Design review of a minibinder against a bacterial GIY-YIG domain-containing protein

Target sequence: MHYLYILQSQKDGDFYTGTTSDLKRRLKEHNAGNNFSTAPRRPFRLIYYEAYLLKQDAESREKYLKTSMGRRIIRKQLAHFLQSQTPKPKMGSERAKRTL

Starting binder sequence: MIREPELRGGVLVSPGYDPVFKTEVVAFRYVAPISEEQQERVIELAAERFPKLASVRYAIGPEEVKLTMKIKRPTRREIEAGVALLRDVLGIQ

Computed backbone of the complex, before any changes:
Amino acid sequence: MHYLYILQSQKDGDFYTGTTSDLKRRLKEHNAGNNFSTAPRRPFRLIYYEAYLLKQDAESREKYLKTSMGRRIIRKQLAHFLQSQTPKPKMGSERAKRTL
Amino acid sequence: MIREPELRGGVLVSPGYDPVFKTEVVAFRYVAPISEEQQERVIELAAERFPKLASVRYAIGPEEVKLTMKIKRPTRREIEAGVALLRDVLGIQ
Repeated sequence: MHYLYILQSQKDGDFYTGTTSDLKRRLKEHNAGNNFSTAPRRPFRLIYYEAYLLKQDAESREKYLKTSMGRRIIRKQLAHFLQSQTPKPKMGSERAKRTL
Repeated sequence: MIREPELRGGVLVSPGYDPVFKTEVVAFRYVAPISEEQQERVIELAAERFPKLASVRYAIGPEEVKLTMKIKRPTRREIEAGVALLRDVLGIQ
């Protein structure tokens, strides 16, 4: 399984997009500071991922999402997702259980 | 054949076009908090039950699971299988 993932920096609020075969290990690596480009922006939260059977599809998705249009679309989609769901506090770090 | 979104057993089934796959797809969505273990189980079962798909796209967030399948004209059995997958993992009554 090949993953396209998006992290949000809890320090600056901006996104980081990448691909991996192991989401848990990759998130730990970013938060441990093992990636020079992301270490200053720690901690990170996984906010979105897509799983692909084919590596080529995950890589094509990453390439698209790193274009100016792709970045605009995914940022709008993720903001819309969070705001279009049933009201919950997005500030204050707590997560409420929801049943629909 | 599904032409518009419809609710089946608590799962929203939506036909659509996916610009990444550049083809028609069917999406299965359920809006609820899901555990990391449940997310991994959805992925595992999708690979097991739909091994003939060239690619399966999942979009899973903290409050929603979305299974997207590259199926242009899904049969009734394929739609029922996608719905059953989410119901089995998520314990939907």

All structures and effects on binding described here were computed, not measured.

The first mutant, Phe21Ile with Glu40Tyr, showed a loss in predicted affinity relative to the starting binder. The binder's loop residue Phe21 had rested on target Tyr52, and Glu40, in its first helix, had formed a salt bridge with target Lys24. The mutant could not be placed reliably; losing either the ring or the charge may have been responsible.

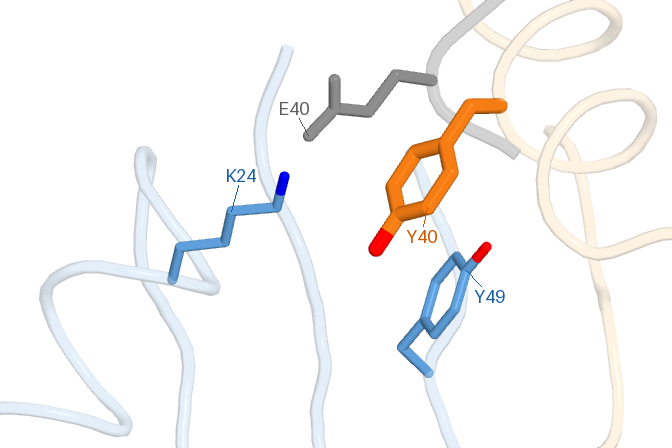
Glu40Tyr with target Lys24 and Tyr49, showing the old side chain in gray, the new one in orange and target residues in blue. In every panel, a dashed line is a polar contact in that particular model; only those that persist from model to model count as bonds in the text.

The predicted effect of Pro62Glu with Leu86Phe was strongly positive. Neither loop residue 62 nor helix residue 86 had held a steady contact, and afterwards Glu62 only grazed target Gln77. Elsewhere, binder Leu53 came to pack against the target's own Leu53. These small changes did not readily explain the gain. The mutant became the parent sequence.

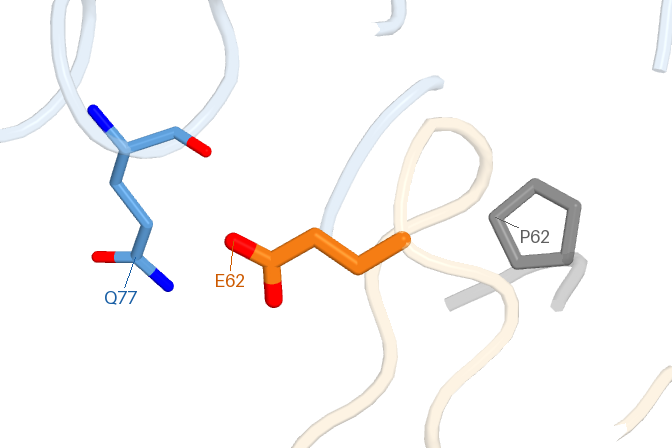
Pro62Glu near target Gln77, with the old binder laid onto the new pose.

Ala47Ile with Val56Phe was computed to be far worse than the parent sequence. Ala47, in the first helix, had brushed target Met1 and Leu53, while Val56, in the fourth strand, had made a backbone hydrogen bond with target Ala51. No dependable pose remained, perhaps because the larger side chains crowded this strand pairing.

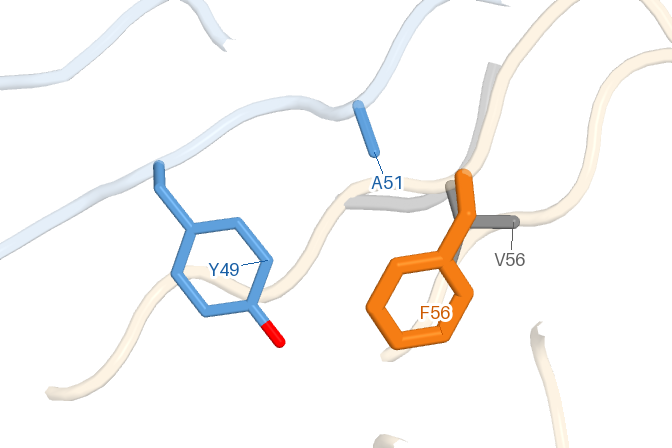
Val56Phe with target Tyr49 and Ala51.

After Val56Ile and Arg57Tyr, predicted affinity fell far below that of the parent sequence. The binder shifted, losing both the backbone bond to target Ala51 and the salt bridge from Arg57 to target Glu50, which neutral tyrosine could not replace. Both new residues only skimmed the target strand. A new salt bridge from binder Lys70 to target Asp57 apparently did not compensate.

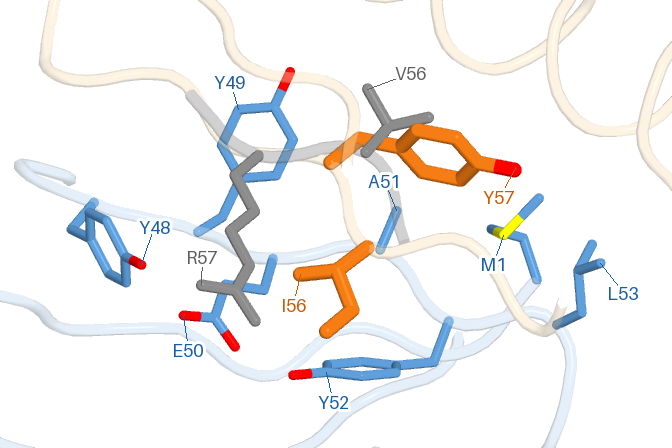
Arg57Tyr and Val56Ile along target Tyr48 to Leu53.

Ser55Gly with Tyr58Phe, both in the fourth strand, had a strongly negative modelled effect. Phe58 kept the tyrosine's backbone bond and packing with target Tyr49, but Gly55 barely reached target Tyr52, against which serine had packed. The pose moved, and binder Leu53 lost its packing and Arg57 its salt bridge. Glycine's flexibility may have loosened the strand.

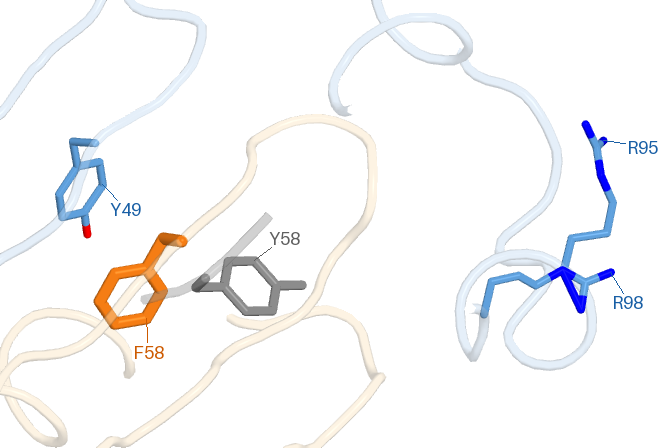
Tyr58Phe with target Tyr49, Arg95 and Arg98.

Met1Gln with Lys66Glu came out better than the parent sequence in the prediction. Neither the binder's first residue nor position 66, in its fifth strand, held a steady target contact before or after, so the contacts offered no explanation. Both substitutions joined the parent sequence.

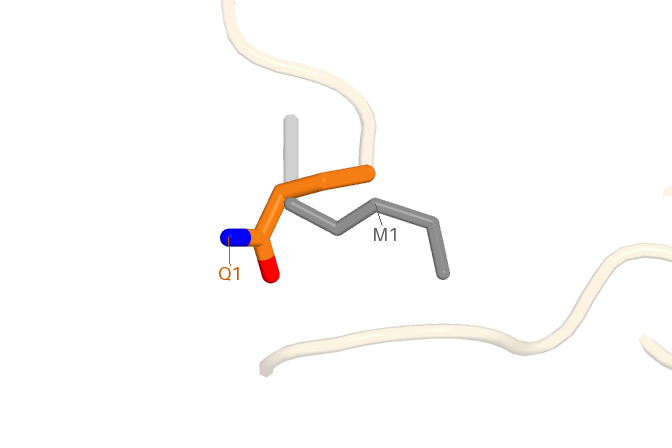
Met1Gln, with no target residue close enough to draw.

With Val20Asp and Val56Lys, the binder lost much of its predicted affinity. Its loop residue Val20 had packed against target Tyr52 and Arg61, and Val56 had paired with target Ala51. The mutant found no convincing pose. Charges may have been costly at sites that had held compact, nonpolar side chains.

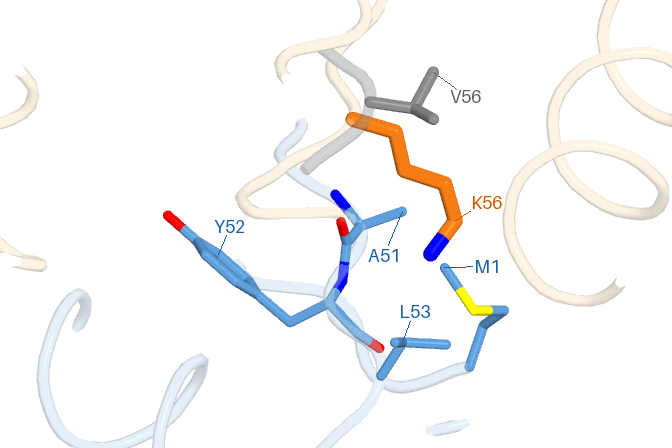
Val56Lys near target Met1, Ala51, Tyr52 and Leu53, with the mutant laid onto the earlier pose.

The computed effect of Leu53Glu with Ser55Ala was sharply negative. Ala55 packed on target Tyr52 as serine had, but the binder's loop residue 53 now hardly met target Leu53. Binder Ile43 also left target Tyr3, although Arg57 gained a hydrogen bond to target Tyr52. The likelier cost was setting a carboxylate against a hydrophobic partner.

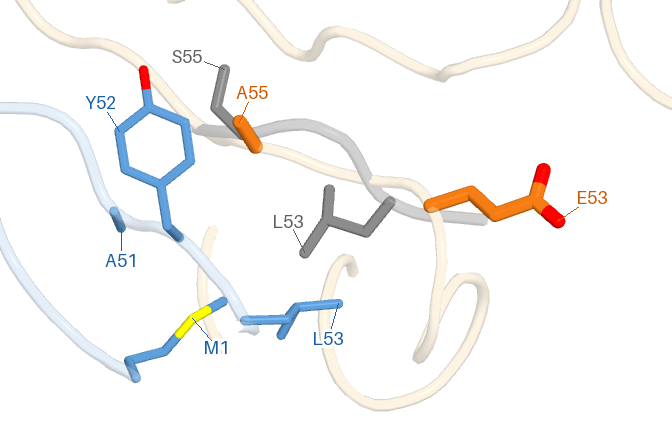
Ser55Ala and Leu53Glu with target Met1, Ala51, Tyr52 and Leu53.

Ala54Ser with Glu62Ala was predicted to bind far worse than the parent sequence. Strand residue 54 lightly touched target Ala51 and Tyr52 in both forms, while residue 62 traded faint contacts with target Gln77 and His80 for one with Phe81. Binder Val20 and Ile60 even gained packing, so the contacts left the loss unexplained.

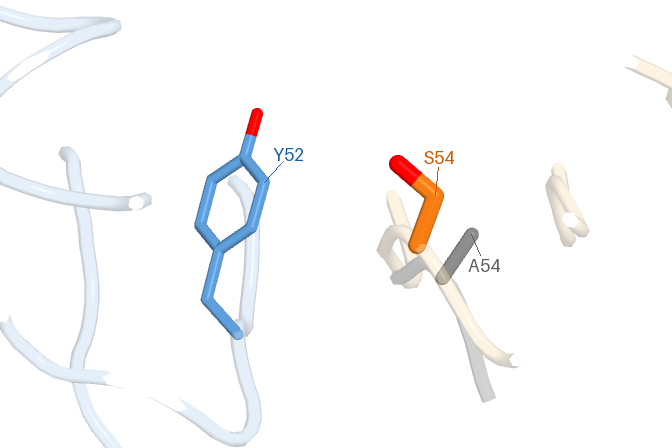
Ala54Ser beside target Tyr52.

After Glu40Tyr and Val56Tyr, the binder showed a large loss in expected affinity and could not be placed with confidence. The pair removed the charge that met target Lys24 and put a bulky ring where the binder paired with target Ala51. Each position had featured in earlier losses, but never alone.

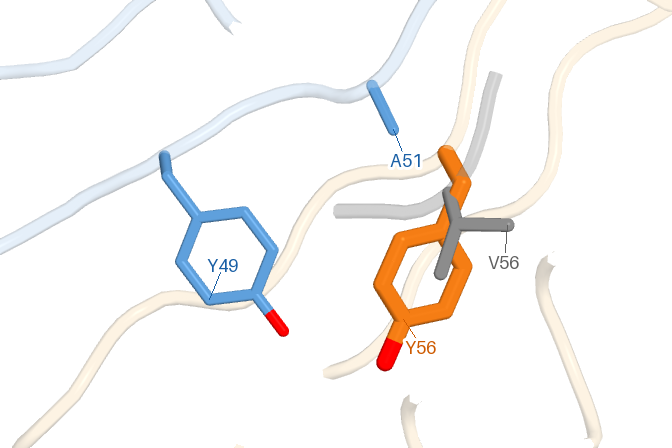
Val56Tyr with target Tyr49 and Ala51.

The predicted effect of Phe21Leu with Glu40Arg was heavily negative. Leu21 kept the phenylalanine's contact with target Asp57 but lost target Tyr52. Arg40 replaced the salt bridge to target Lys24 with a close approach of positive charges. Repulsion and lost aromatic packing were both plausible causes, despite added contacts from binder Val20 and Lys70.

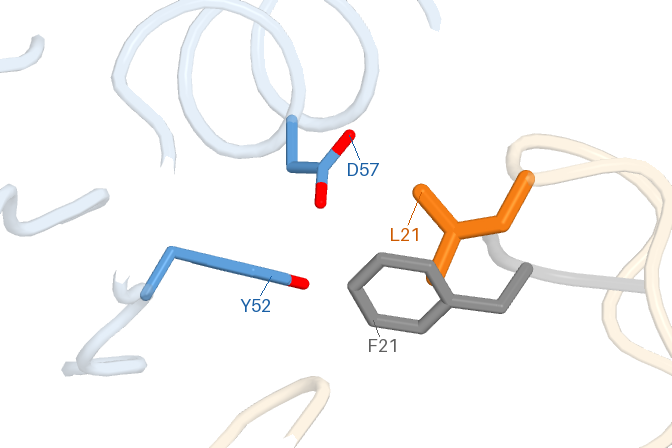
Phe21Leu with target Tyr52 and Asp57.

Gln39Tyr with Ile43Val, both in the first helix, was modelled as far worse than the parent sequence. Gln39 had hydrogen-bonded to target Tyr49; Tyr39 instead packed on it and bonded to the backbone of target Ala51. The shorter Val43 kept target Met1 and Ala51 but no longer reached Tyr3 or Tyr49, suggesting a poorly filled hydrophobic patch.

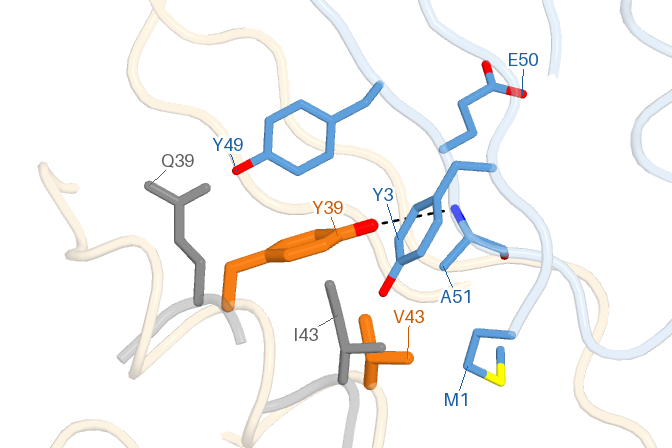
Ile43Val and Gln39Tyr with target Met1, Tyr3, Tyr49, Glu50 and Ala51.

Following Leu53Val and Glu62Lys, predicted affinity dropped steeply from that of the parent sequence, and no reliable pose emerged. Valine may have been too short to reach target Leu53, while lysine reversed the binder's charge near target Gln77 and His80. Their shares could not be separated.

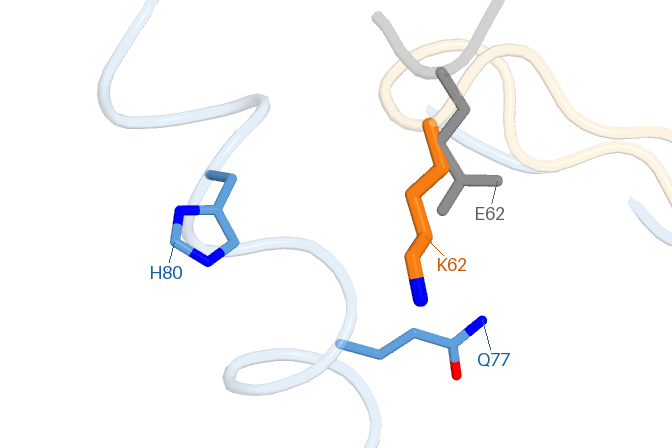
Glu62Lys with target Gln77 and His80.

Tyr58Phe with Glu63Asp had a strongly positive computed effect. Phe58 again preserved the backbone bond and packing with target Tyr49. Loop residue 63, previously without a steady contact, now grazed target Gln85 and Thr86. Binder Glu64 gained a backbone hydrogen bond to target Gln85, Glu66 packed on target Phe81, and Arg57 bonded to target Tyr52, though Ile43 left target Tyr3. The loop may have settled more closely onto the target. This mutant became the parent sequence, and its tolerance of Phe58 pointed to Ser55Gly as the likelier cause of the earlier loss.

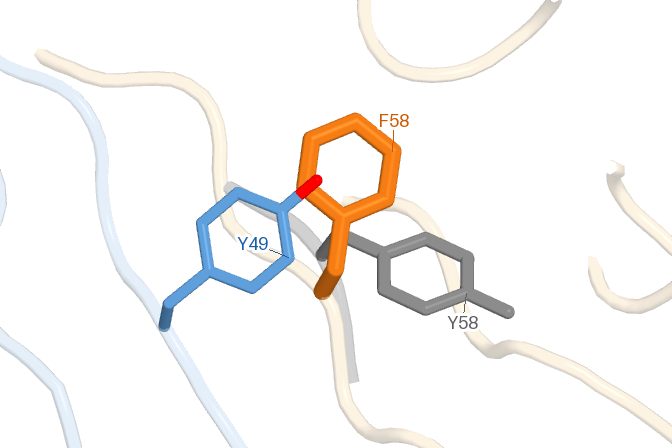
Tyr58Phe against target Tyr49.

Val31Ala with Arg57Met was computed to be much worse than the parent sequence, with no trustworthy pose. Val31, in the third strand, had only brushed target Phe81, whereas Arg57 had engaged target Glu50 and Tyr52. Methionine, like tyrosine before it, could not form the salt bridge. That charge pair seemed to matter more than relieving repulsion from nearby target Arg61.

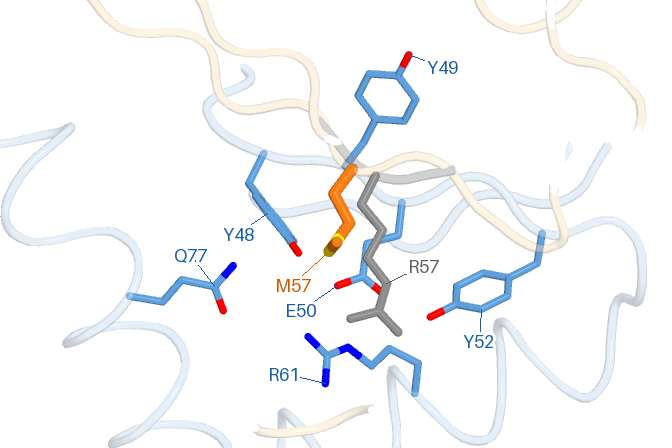
Arg57Met with target Tyr48 to Glu50, Tyr52, Arg61 and Gln77.

After Phe58Leu and Glu62Leu, the binder suffered a large predicted loss in affinity. Leu58 retained the contacts with target Tyr49. Residue 62, formerly just touching target Arg45 and Gln85, now packed on target Phe81, while binder Ala59 moved from Phe81 to target Tyr48. The hydrogen bonds from binder Arg57 and Glu64 disappeared, and the new hydrophobic contacts apparently did not make up for them.

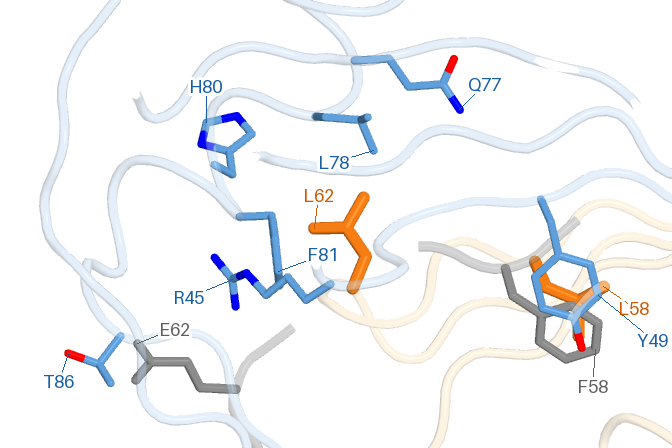
Phe58Leu and Glu62Leu with target residues including Arg45, Tyr49 and Phe81.

The predicted effect of Ala59Glu with Glu64Asn was about neutral. Strand residue 59 extended its packing from target Phe81 to Tyr48, Gln77 and Leu78, and hydrogen-bonded to Gln77. Asn64 kept the backbone bond to target Gln85. Binder Arg57, however, lost its salt bridge and hydrogen bond, perhaps cancelling those gains. The parent sequence was retained.

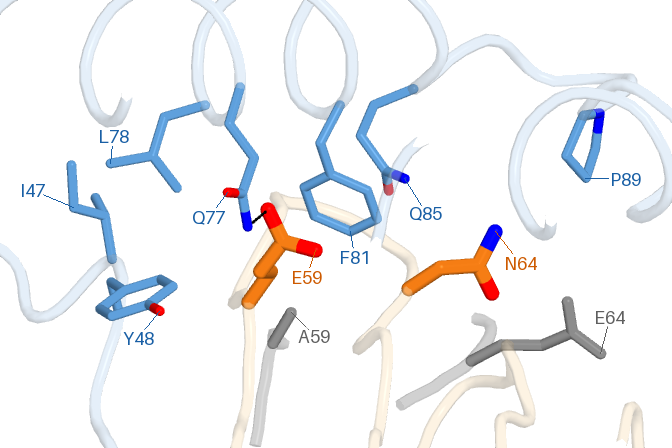
Ala59Glu and Glu64Asn with target residues including Tyr48, Gln77, Leu78, Phe81 and Gln85.

The best design carried Met1Gln, Tyr58Phe, Pro62Glu, Glu63Asp, Lys66Glu and Leu86Phe. It had a confidently modelled interface and was predicted to bind far better than the starting binder.

Final binder sequence: QIREPELRGGVLVSPGYDPVFKTEVVAFRYVAPISEEQQERVIELAAERFPKLASVRFAIGEDEVELTMKIKRPTRREIEAGVALFRDVLGIQ

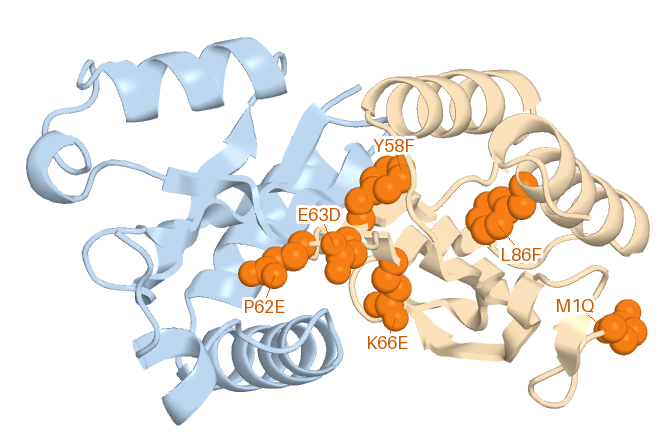
The final complex, with the target in pale blue, the binder in pale orange and side chains that differ from the start as orange spheres.

The predictions favored a binder strand paired with the target's, with binder Val56, Phe58 and Ile60 making backbone bonds to target Ala51, Tyr49 and Ile47. Because substitutions always came in pairs, the side-chain preferences remained inferences. Along that strand, they pointed to serine at 55, compact valine at 56, arginine at 57 for target Glu50, and an aromatic ring at 58, with no need for a hydroxyl.

Around the strand, the models favored binder Val20 against target Arg61, Phe21 against target Tyr52, and full-sized hydrophobic residues at 43 and 53 for the patch formed by target Met1, Ala51 and Leu53. They also favored binder Gln39 bonding to target Tyr49 and Glu40 facing target Lys24. Acidic residues at binder positions 62, 63 and 66 accompanied the gains, although their contacts explained little, and glutamate at 59 with asparagine at 64 was tolerated. The changes to avoid, as far as the predictions showed, were enlarging Val56, putting glycine at 55, removing the charge at 40, 57 or 62, and shrinking or charging the hydrophobic contacts.